# Mutating a nanobody against Jannaschia acetolactate synthase

The target is acetolactate synthase from Jannaschia: MIRVAALLLAVATPVVAQETIPSGQALVLWEVMWERIEGGGTQAVLRFIAPGVAREGGTVGPEAALTDLDWLCATHAVPLSRLPAARADSVVITMMDRPVPRGVTDPDATQYFGLYTIENGECSPEDY

The starting nanobody, numbered sequentially along its chain: QVQLVETGGGSVQAGDSLTLSCAASERISRFLFIGWYRQVPGKEREPVAALIIASGRANYADSVEGRFTISRDNAKNTMYLRMSSLKPEDTAVYYCAAVTRRGGDPPEDYWGQGTQVTVSS

Modelled complex:
Amino acid sequence: MIRVAALLLAVATPVVAQETIPSGQALVLWEVMWERIEGGGTQAVLRFIAPGVAREGGTVGPEAALTDLDWLCATHAVPLSRLPAARADSVVITMMDRPVPRGVTDPDATQYFGLYTIENGECSPEDY
Amino acid sequence: QVQLVETGGGSVQAGDSLTLSCAASERISRFLFIGWYRQVPGKEREPVAALIIASGRANYADSVEGRFTISRDNAKNTMYLRMSSLKPEDTAVYYCAAVTRRGGDPPEDYWGQGTQVTVSS
Repeated sequence: MIRVAALLLAVATPVVAQETIPSGQALVLWEVMWERIEGGGTQAVLRFIAPGVAREGGTVGPEAALTDLDWLCATHAVPLSRLPAARADSVVITMMDRPVPRGVTDPDATQYFGLYTIENGECSPEDY
Repeated sequence: QVQLVETGGGSVQAGDSLTLSCAASERISRFLFIGWYRQVPGKEREPVAALIIASGRANYADSVEGRFTISRDNAKNTMYLRMSSLKPEDTAVYYCAAVTRRGGDPPEDYWGQGTQVTVSS
């Protein structure tokens, strides 16, 4: 007796990216700038408004804000850096609870920032 | 998907003014940013000016700050670059480009065909 076995292999492995920012906070890309770096190359500065990081009334603390910065580098800075219109070799990401113009000090505003290099499509945090 | 059409290029003398236009097939308010880039033969395309849509802020390259002004007319879906005090070193092909992001998708850029600006001494 001959058995006919239909070989069905249903392997569905969805590629799931983190779709929401880790803290769950709302934020808006407010400003993008490109600056030349010492020694050549281009640095992008991505400035976000994130009311959730406010010292008063905010729900996002320092640790969560720093985790969010890493996520923003991977999800915003890396894809932008690959576009000819937005190419950059490194990125500064800033989160502000309110609009603070670049180069202006506002002691009432809360800001977090991270400096990253982008190599092979991956963010590497940098110390300053 | 997004179409950008530049107009307004041409030949002018040093010290003259020229205005470039970039007409978009979508509302400019839906972009992350839109701007002007230029390319001199033998060099890479470089940013000249960008308008950040969420903030309404304009960024300029150091070489053009104070001489060039980016603006928009939302009703016409058109962005402008007003170039004044033109110099021979402003001679290039000028491109309009827009960056957009839809939902959770990666951002995409869209480019015009370019318009030649030539500044004679």

Every structure and outcome here comes from computation, with no assay behind it.

## A50G+A54Y+P107G+D109N

What does A50G+A54Y+P107G+D109N do to affinity for the target?

Prediction: Leaves it about unchanged, and the starting design remains the baseline.

The nanobody docks differently. Its CDR3 gives up the contacts of Pro107 with target Pro79, Leu80 and Leu83, and of Asp109 with target Leu83 and Ala85. In CDR2, Gly50 makes no lasting contact, but Tyr54 lies against target Ile37, Gln43 and Leu115 and hydrogen-bonds to Glu38 and Glu126. One interface seems to be traded for a comparable one.

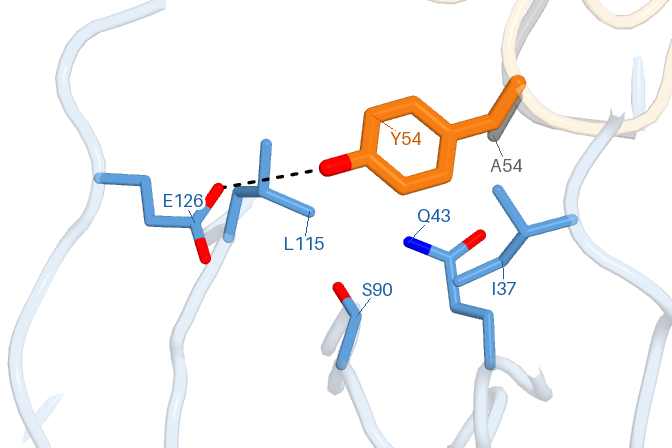
A54Y near target Ile37, Gln43, Leu115 and Glu126, with the old binder laid onto the new pose, the old side chain gray, the new one orange and target residues blue. Here and below, any dashes link polar atoms that lie close in one sampled model; some don't hold up in repeat predictions, and the text doesn't count them.

## I52V+S55L+N59E+D109W

Tighter or looser binding after I52V+S55L+N59E+D109W?

Prediction: Much looser.

The mutant finds no reliable placement. In the baseline, Ile52 covers target Trp30, Glu31 and Val32, while Ser55, Asn59 and Asp109 hydrogen-bond to the target backbone at Trp30, Val32 and Ala85, respectively. With all these anchors altered together, none can be singled out.

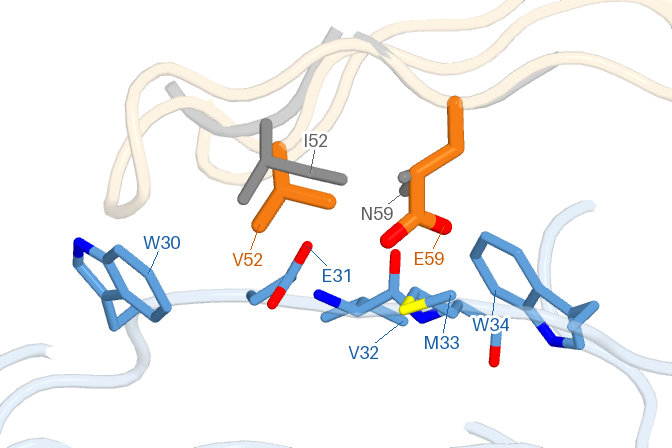
N59E and I52V laid onto the earlier pose, beside target Trp30 through Trp34.

## I52S

Is binding better after I52S, or not?

Prediction: No, it is far worse.

Again no dependable pose emerges. Serine is small and polar, and cannot cover target Trp30, Glu31 and Val32 as isoleucine does. This baseline appears to rely on that packing.

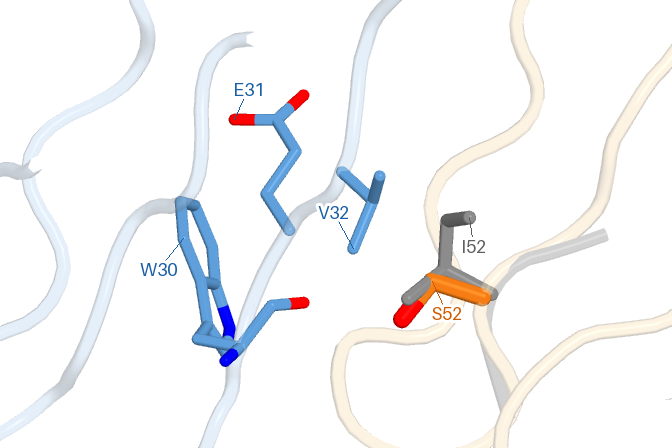
I52S laid onto the earlier pose, beside target Trp30, Glu31 and Val32.

## I34L+A54G+N59Q+G103L

Would I34L+A54G+N59Q+G103L make the binder better?

Prediction: Probably, yes. All four mutations enter the baseline.

In CDR3, Leu103 reaches target Leu27, Phe48 and His76, a largely nonpolar patch that glycine left unused. In CDR2, Gly54 gains a backbone hydrogen bond to target Trp30 as Ser55 loses its bond there. The longer Gln59 bonds to the target backbone at Trp34 instead of Val32. Binder position 34 stays out of the interface. The credit belongs to the set.

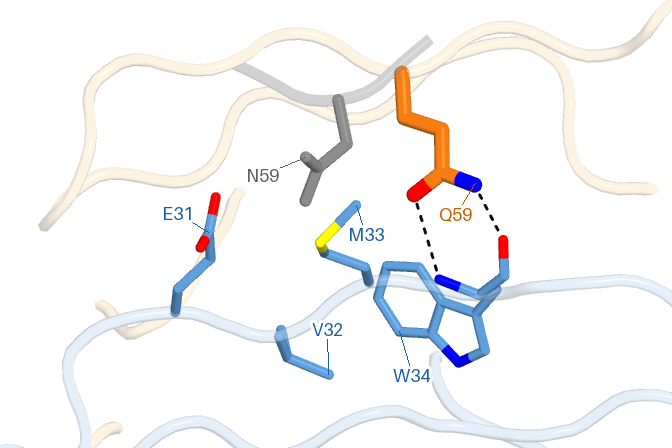
N59Q beside target Glu31, Val32, Met33 and Trp34.

## F33A

What does F33A do to affinity for the target?

Prediction: Lowers it sharply.

Phe33 in CDR1 bridges two stretches of the target, touching Val32 and Trp34 on a strand and Ala85 and Ala86 on a loop. With alanine there is no convincing pose, plausibly because a methyl group cannot fill that hydrophobic space.

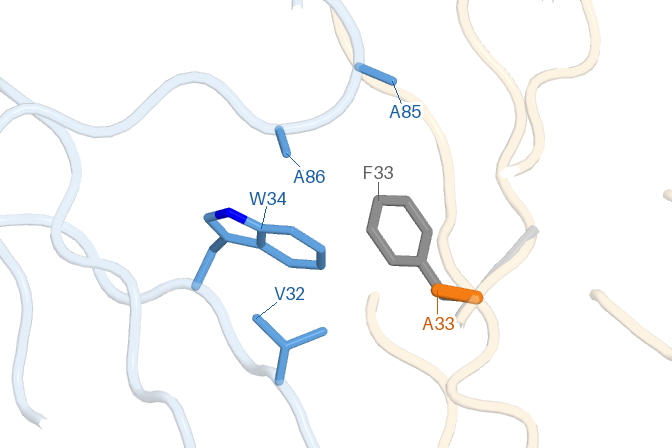
F33A laid onto the earlier pose, among target Val32, Trp34, Ala85 and Ala86.

## I52L

Tighter or looser binding after I52L?

Prediction: Looser.

Leu52 touches target Leu29 and Trp30 as well as the Glu31 and Val32 that isoleucine reaches, but the binder's pose changes. Leucine branches farther from the backbone and may fit poorly in the old arrangement. The wider contact alone does not explain the loss.

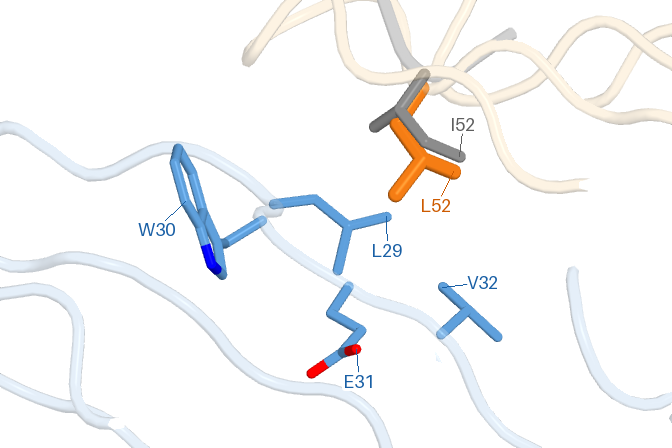
I52L beside target Leu29 through Val32, with the old binder laid onto the new pose.

## I52S on the updated baseline

Is binding better after I52S this time, or not?

Prediction: Better, yes, and Ser52 joins the baseline.

Ser52 still touches target Glu31, and replaces packing on Val32 with a hydrogen bond to its backbone. Binder Ser55 gains a backbone-to-backbone bond with target Trp30, while Ala50 and Arg57 meet target Trp34 and Met33, respectively. A small polar residue may let CDR2 settle against the strand. The same mutation is very costly in the starting design, so its value depends on the four mutations adopted since.

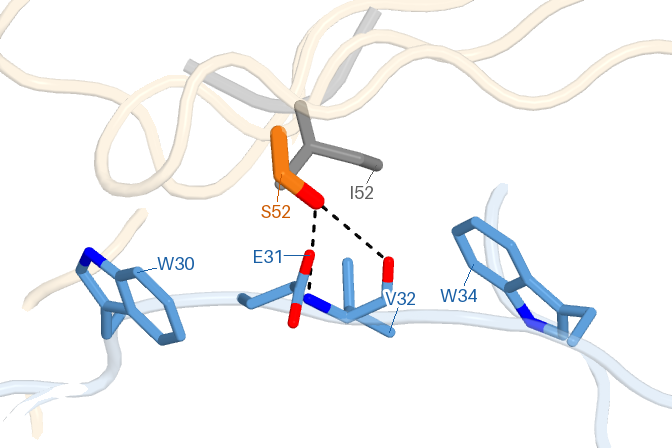
I52S beside target Trp30, Glu31, Val32 and Trp34.

## L32M+G54I+V99I+G104Y

Would L32M+G54I+V99I+G104Y make the binder better?

Prediction: Probably not; it looks far worse.

Ile99 gains packing on target Leu80 and Ala85, and Tyr104 reaches target Gln18 through Thr20 and Trp71. However, Met32 loses target Val32, Ile54 lacks glycine's hydrogen bond to target Trp30, and binder Phe33 slips off target Val32, Ala85 and Ala86. The added bulk may unseat the center of the interface.

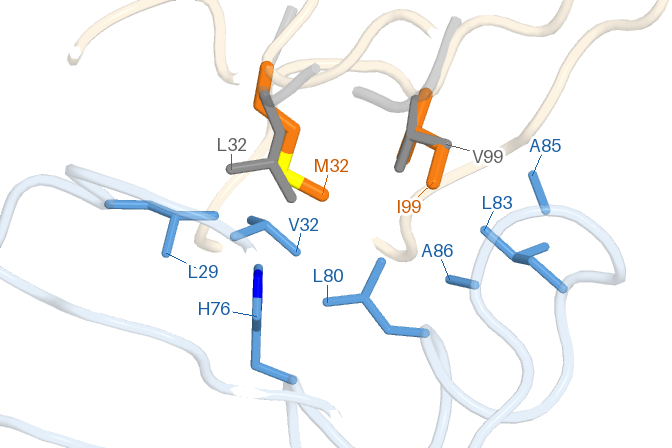
L32M and V99I near target Leu29, Val32, Leu80 and Ala85.

## R57V

What does R57V do to affinity for the target?

Prediction: Lowers it a great deal.

Arg57 in CDR2 lies along target Glu31 and Met33, forming a salt bridge with the glutamate. Valine keeps only Met33. Binder Ser52 and Ser55 pick up hydrogen bonds to Glu31, but Gly54 loses its bond to target Trp30. A nonpolar side chain likely makes a poor neighbor for this acid.

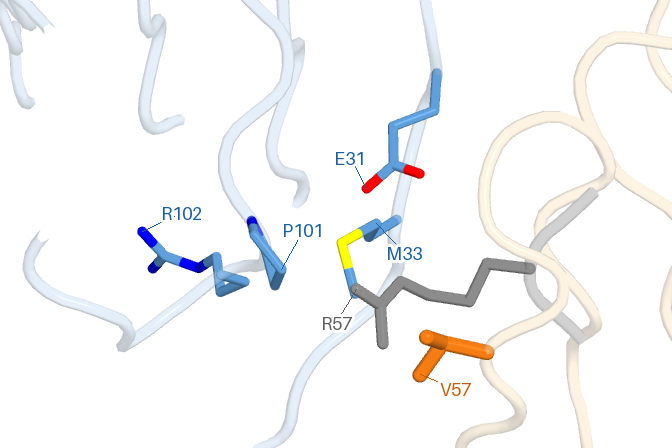
R57V near target Glu31 and Met33.

## R101F

Tighter or looser binding after R101F?

Prediction: Tighter. Phe101 is carried into the baseline.

Arg101 in CDR3 only grazes the target, whereas phenylalanine nestles against target Leu29, Phe48 and His76. An aromatic ring likely suits this oily patch better than a charge does. Binder Leu103 trades target Phe48 for Trp71, and Gly104 gains a backbone hydrogen bond to target His76.

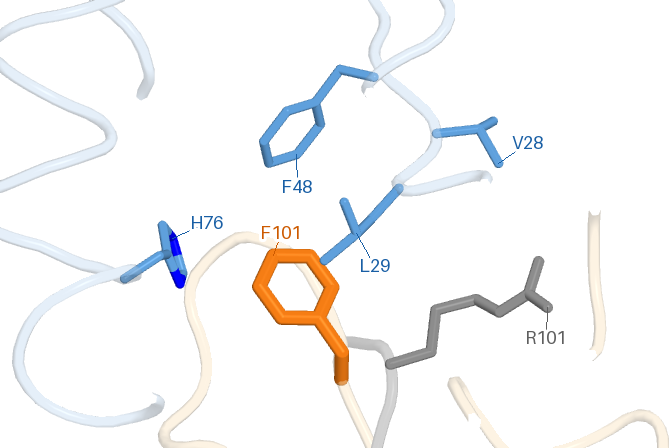
R101F beside target Val28, Leu29, Phe48 and His76.

## R102Y+L103I+G104N+P107W

Is binding better after R102Y+L103I+G104N+P107W, or not?

Prediction: No, it is much worse.

Tyr102 finds no steady partner. Ile103 adds target Leu27 and Leu72, and Asn104 turns from target His76 to Thr20 and Ile21. Trp107 misses target Leu80, which proline covers, and binder Asp109 loses its hold on target Ala85. The remodelled CDR3 seems to gain at one end at greater cost to the other.

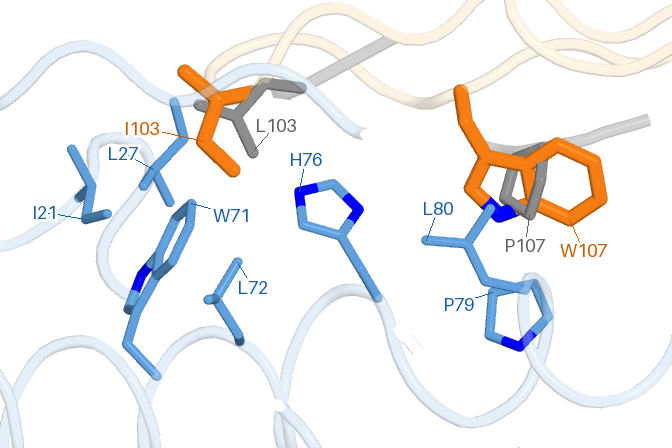
L103I and P107W near target Leu27, Trp71, Leu72, His76 and Pro79.

## A50W+S52Y+R102Q+D109I

Would A50W+S52Y+R102Q+D109I make the binder better?

Prediction: Probably not; it looks considerably worse.

Trp50 loses alanine's contact with target Trp34, and Tyr52 rests on target Val32 and Met33 without serine's hydrogen bond. Gln102, like arginine, only brushes the target. Ile109 cannot bond to the target's Ala85 backbone as aspartate does, and framework Tyr37 loses its bond there too. Crowding and lost polar anchors may both contribute.

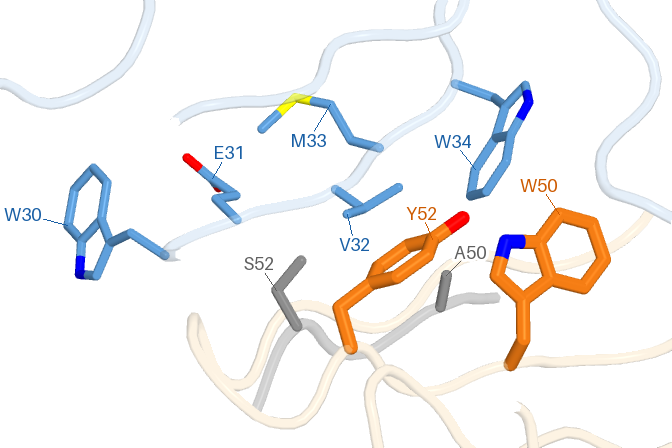
S52Y and A50W beside target Trp30 through Trp34.

## R102L

What does R102L do to affinity for the target?

Prediction: Leaves it essentially unchanged, so the baseline keeps Arg102.

Arginine and leucine alike merely skim target His76. This CDR3 position probably lies too far out for the swap to matter.

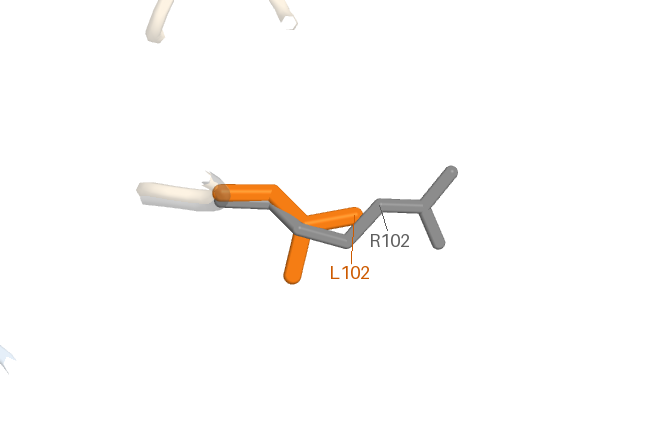
R102L, with no target residue close enough to be drawn.

## F33I+G54R+S55D+L103F

Tighter or looser binding after F33I+G54R+S55D+L103F?

Prediction: Far looser.

Phe103 spreads over more of the target, adding Leu27, Phe48 and Leu72, and Arg54 still bonds to target Trp30. But Ile33 loses target Trp34 and Ala86, and Asp55 puts a negative charge beside target Glu31, where serine offers a hydrogen bond. Repulsion and the missing ring at binder position 33 are both plausible causes.

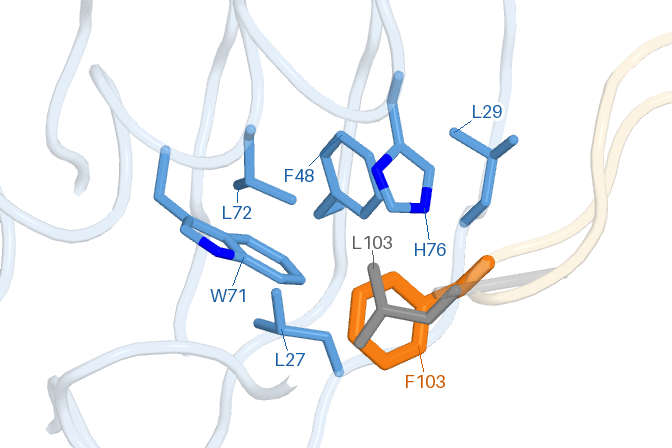
L103F among target Leu27, Phe48, Trp71, Leu72 and His76.

## G54Y+R57L+F101I+P107L

Is binding better after G54Y+R57L+F101I+P107L, or not?

Prediction: No, it is worse by a wide margin.

Tyr54 touches target Trp30 without glycine's hydrogen bond, and Leu57 loses target Glu31. Ile101 no longer holds the patch that phenylalanine covers, and Leu107 keeps only target Leu80. Binder Leu103 and Gly104 also let go of target His76. Both loops appear to loosen, with no single mutation clearly responsible.

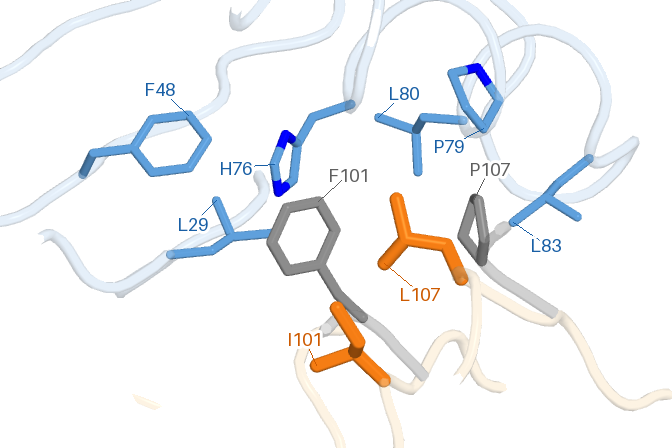
P107L and F101I near target Leu29, Phe48, His76 and Leu80.

## S55G

Would S55G make the binder better?

Prediction: Probably not; it looks much worse.

Ser55 touches and hydrogen-bonds to target Trp30 and Glu31, the former backbone to backbone. Glycine hardly reaches Glu31, and binder Gly54 loses its bond to Trp30. Binder Ile53 gains a backbone bond with target Val32, apparently too little to compensate. Serine's hydroxyl may help keep this turn in place.

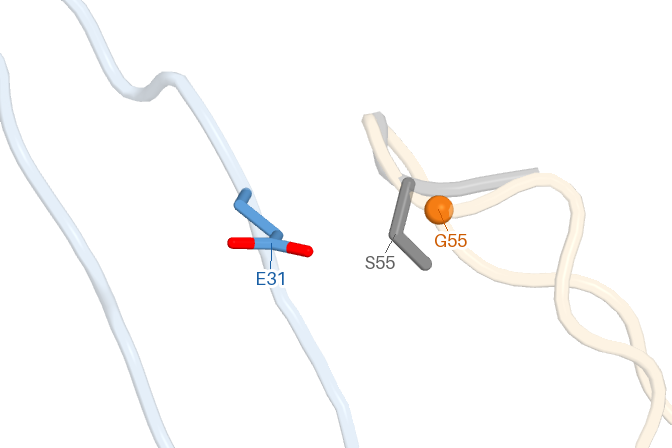
S55G beside target Glu31, with the old binder laid onto the new pose.

## R57S

What does R57S do to affinity for the target?

Prediction: Leaves it about the same, and Arg57 stays.

In this baseline, arginine rests on target Glu31 and Met33 without a salt bridge. Serine gives up that packing but hydrogen-bonds to Glu31. Set beside R57V, made on an earlier baseline, this suggests that polarity matters more here than positive charge.

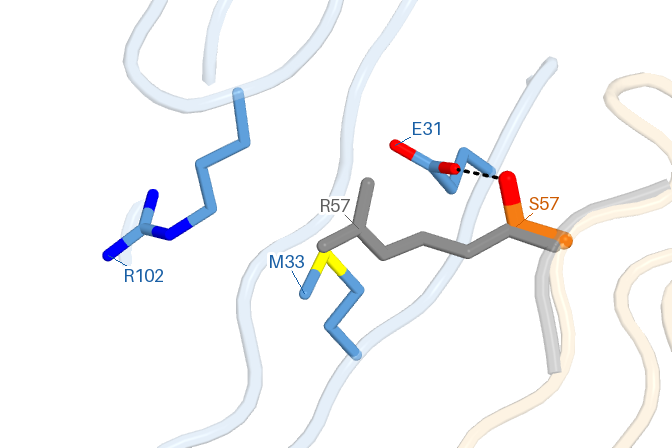
R57S near target Glu31 and Met33.

## I34L+I52S+A54G+N59Q+R101F+G103L

The best design overall carries these six mutations. It has a confidently modelled interface and is predicted to bind far better than the starting nanobody.

Its sequence: QVQLVETGGGSVQAGDSLTLSCAASERISRFLFLGWYRQVPGKEREPVAALSIGSGRAQYADSVEGRFTISRDNAKNTMYLRMSSLKPEDTAVYYCAAVTFRLGDPPEDYWGQGTQVTVSS

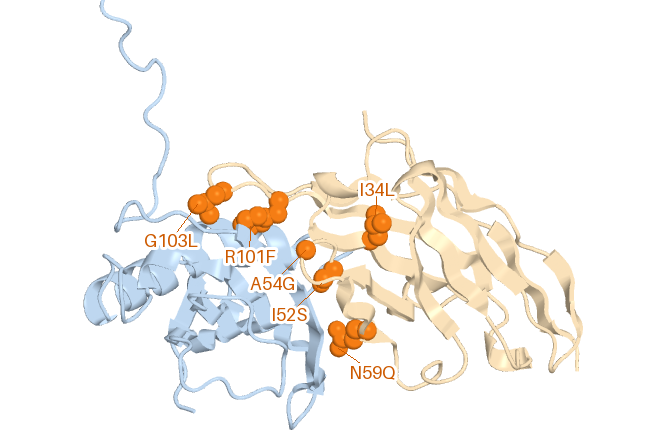
The whole final complex, with the target pale blue, the binder pale orange and side chains that differ from the start as orange spheres.

## What this target wants from a binder

Along the target strand from Trp30 to Trp34, the predictions favor a compact, hydrogen-bonding CDR2. Ser55 is important, and Ser52 helps in the background containing Leu34, Gly54, Gln59 and Leu103. Binder position 57 does best with a polar partner for target Glu31, either arginine or serine.

On the target's nonpolar surfaces, they favor hydrophobic side chains: Phe33 against Trp34 and Ala86, Phe101 against Leu29, Phe48 and His76, and Leu103 against Trp71 and His76. Binder Leu32 and Pro107 add packing around target Leu80, while Tyr37 and Asp109 bond to the target's Ala85 backbone. Support for these last four and for Leu103 comes only from contacts or combined mutations. Binder position 102 contributes little.

The predictions argue against alanine at binder position 33, leucine at 52, glycine at 55 and valine at 57. Combined mutants also cast doubt on bulky CDR2 residues and on an acid beside target Glu31. New contacts tend not to pay when they displace existing anchors, and a mutation's effect on one baseline may reverse on another.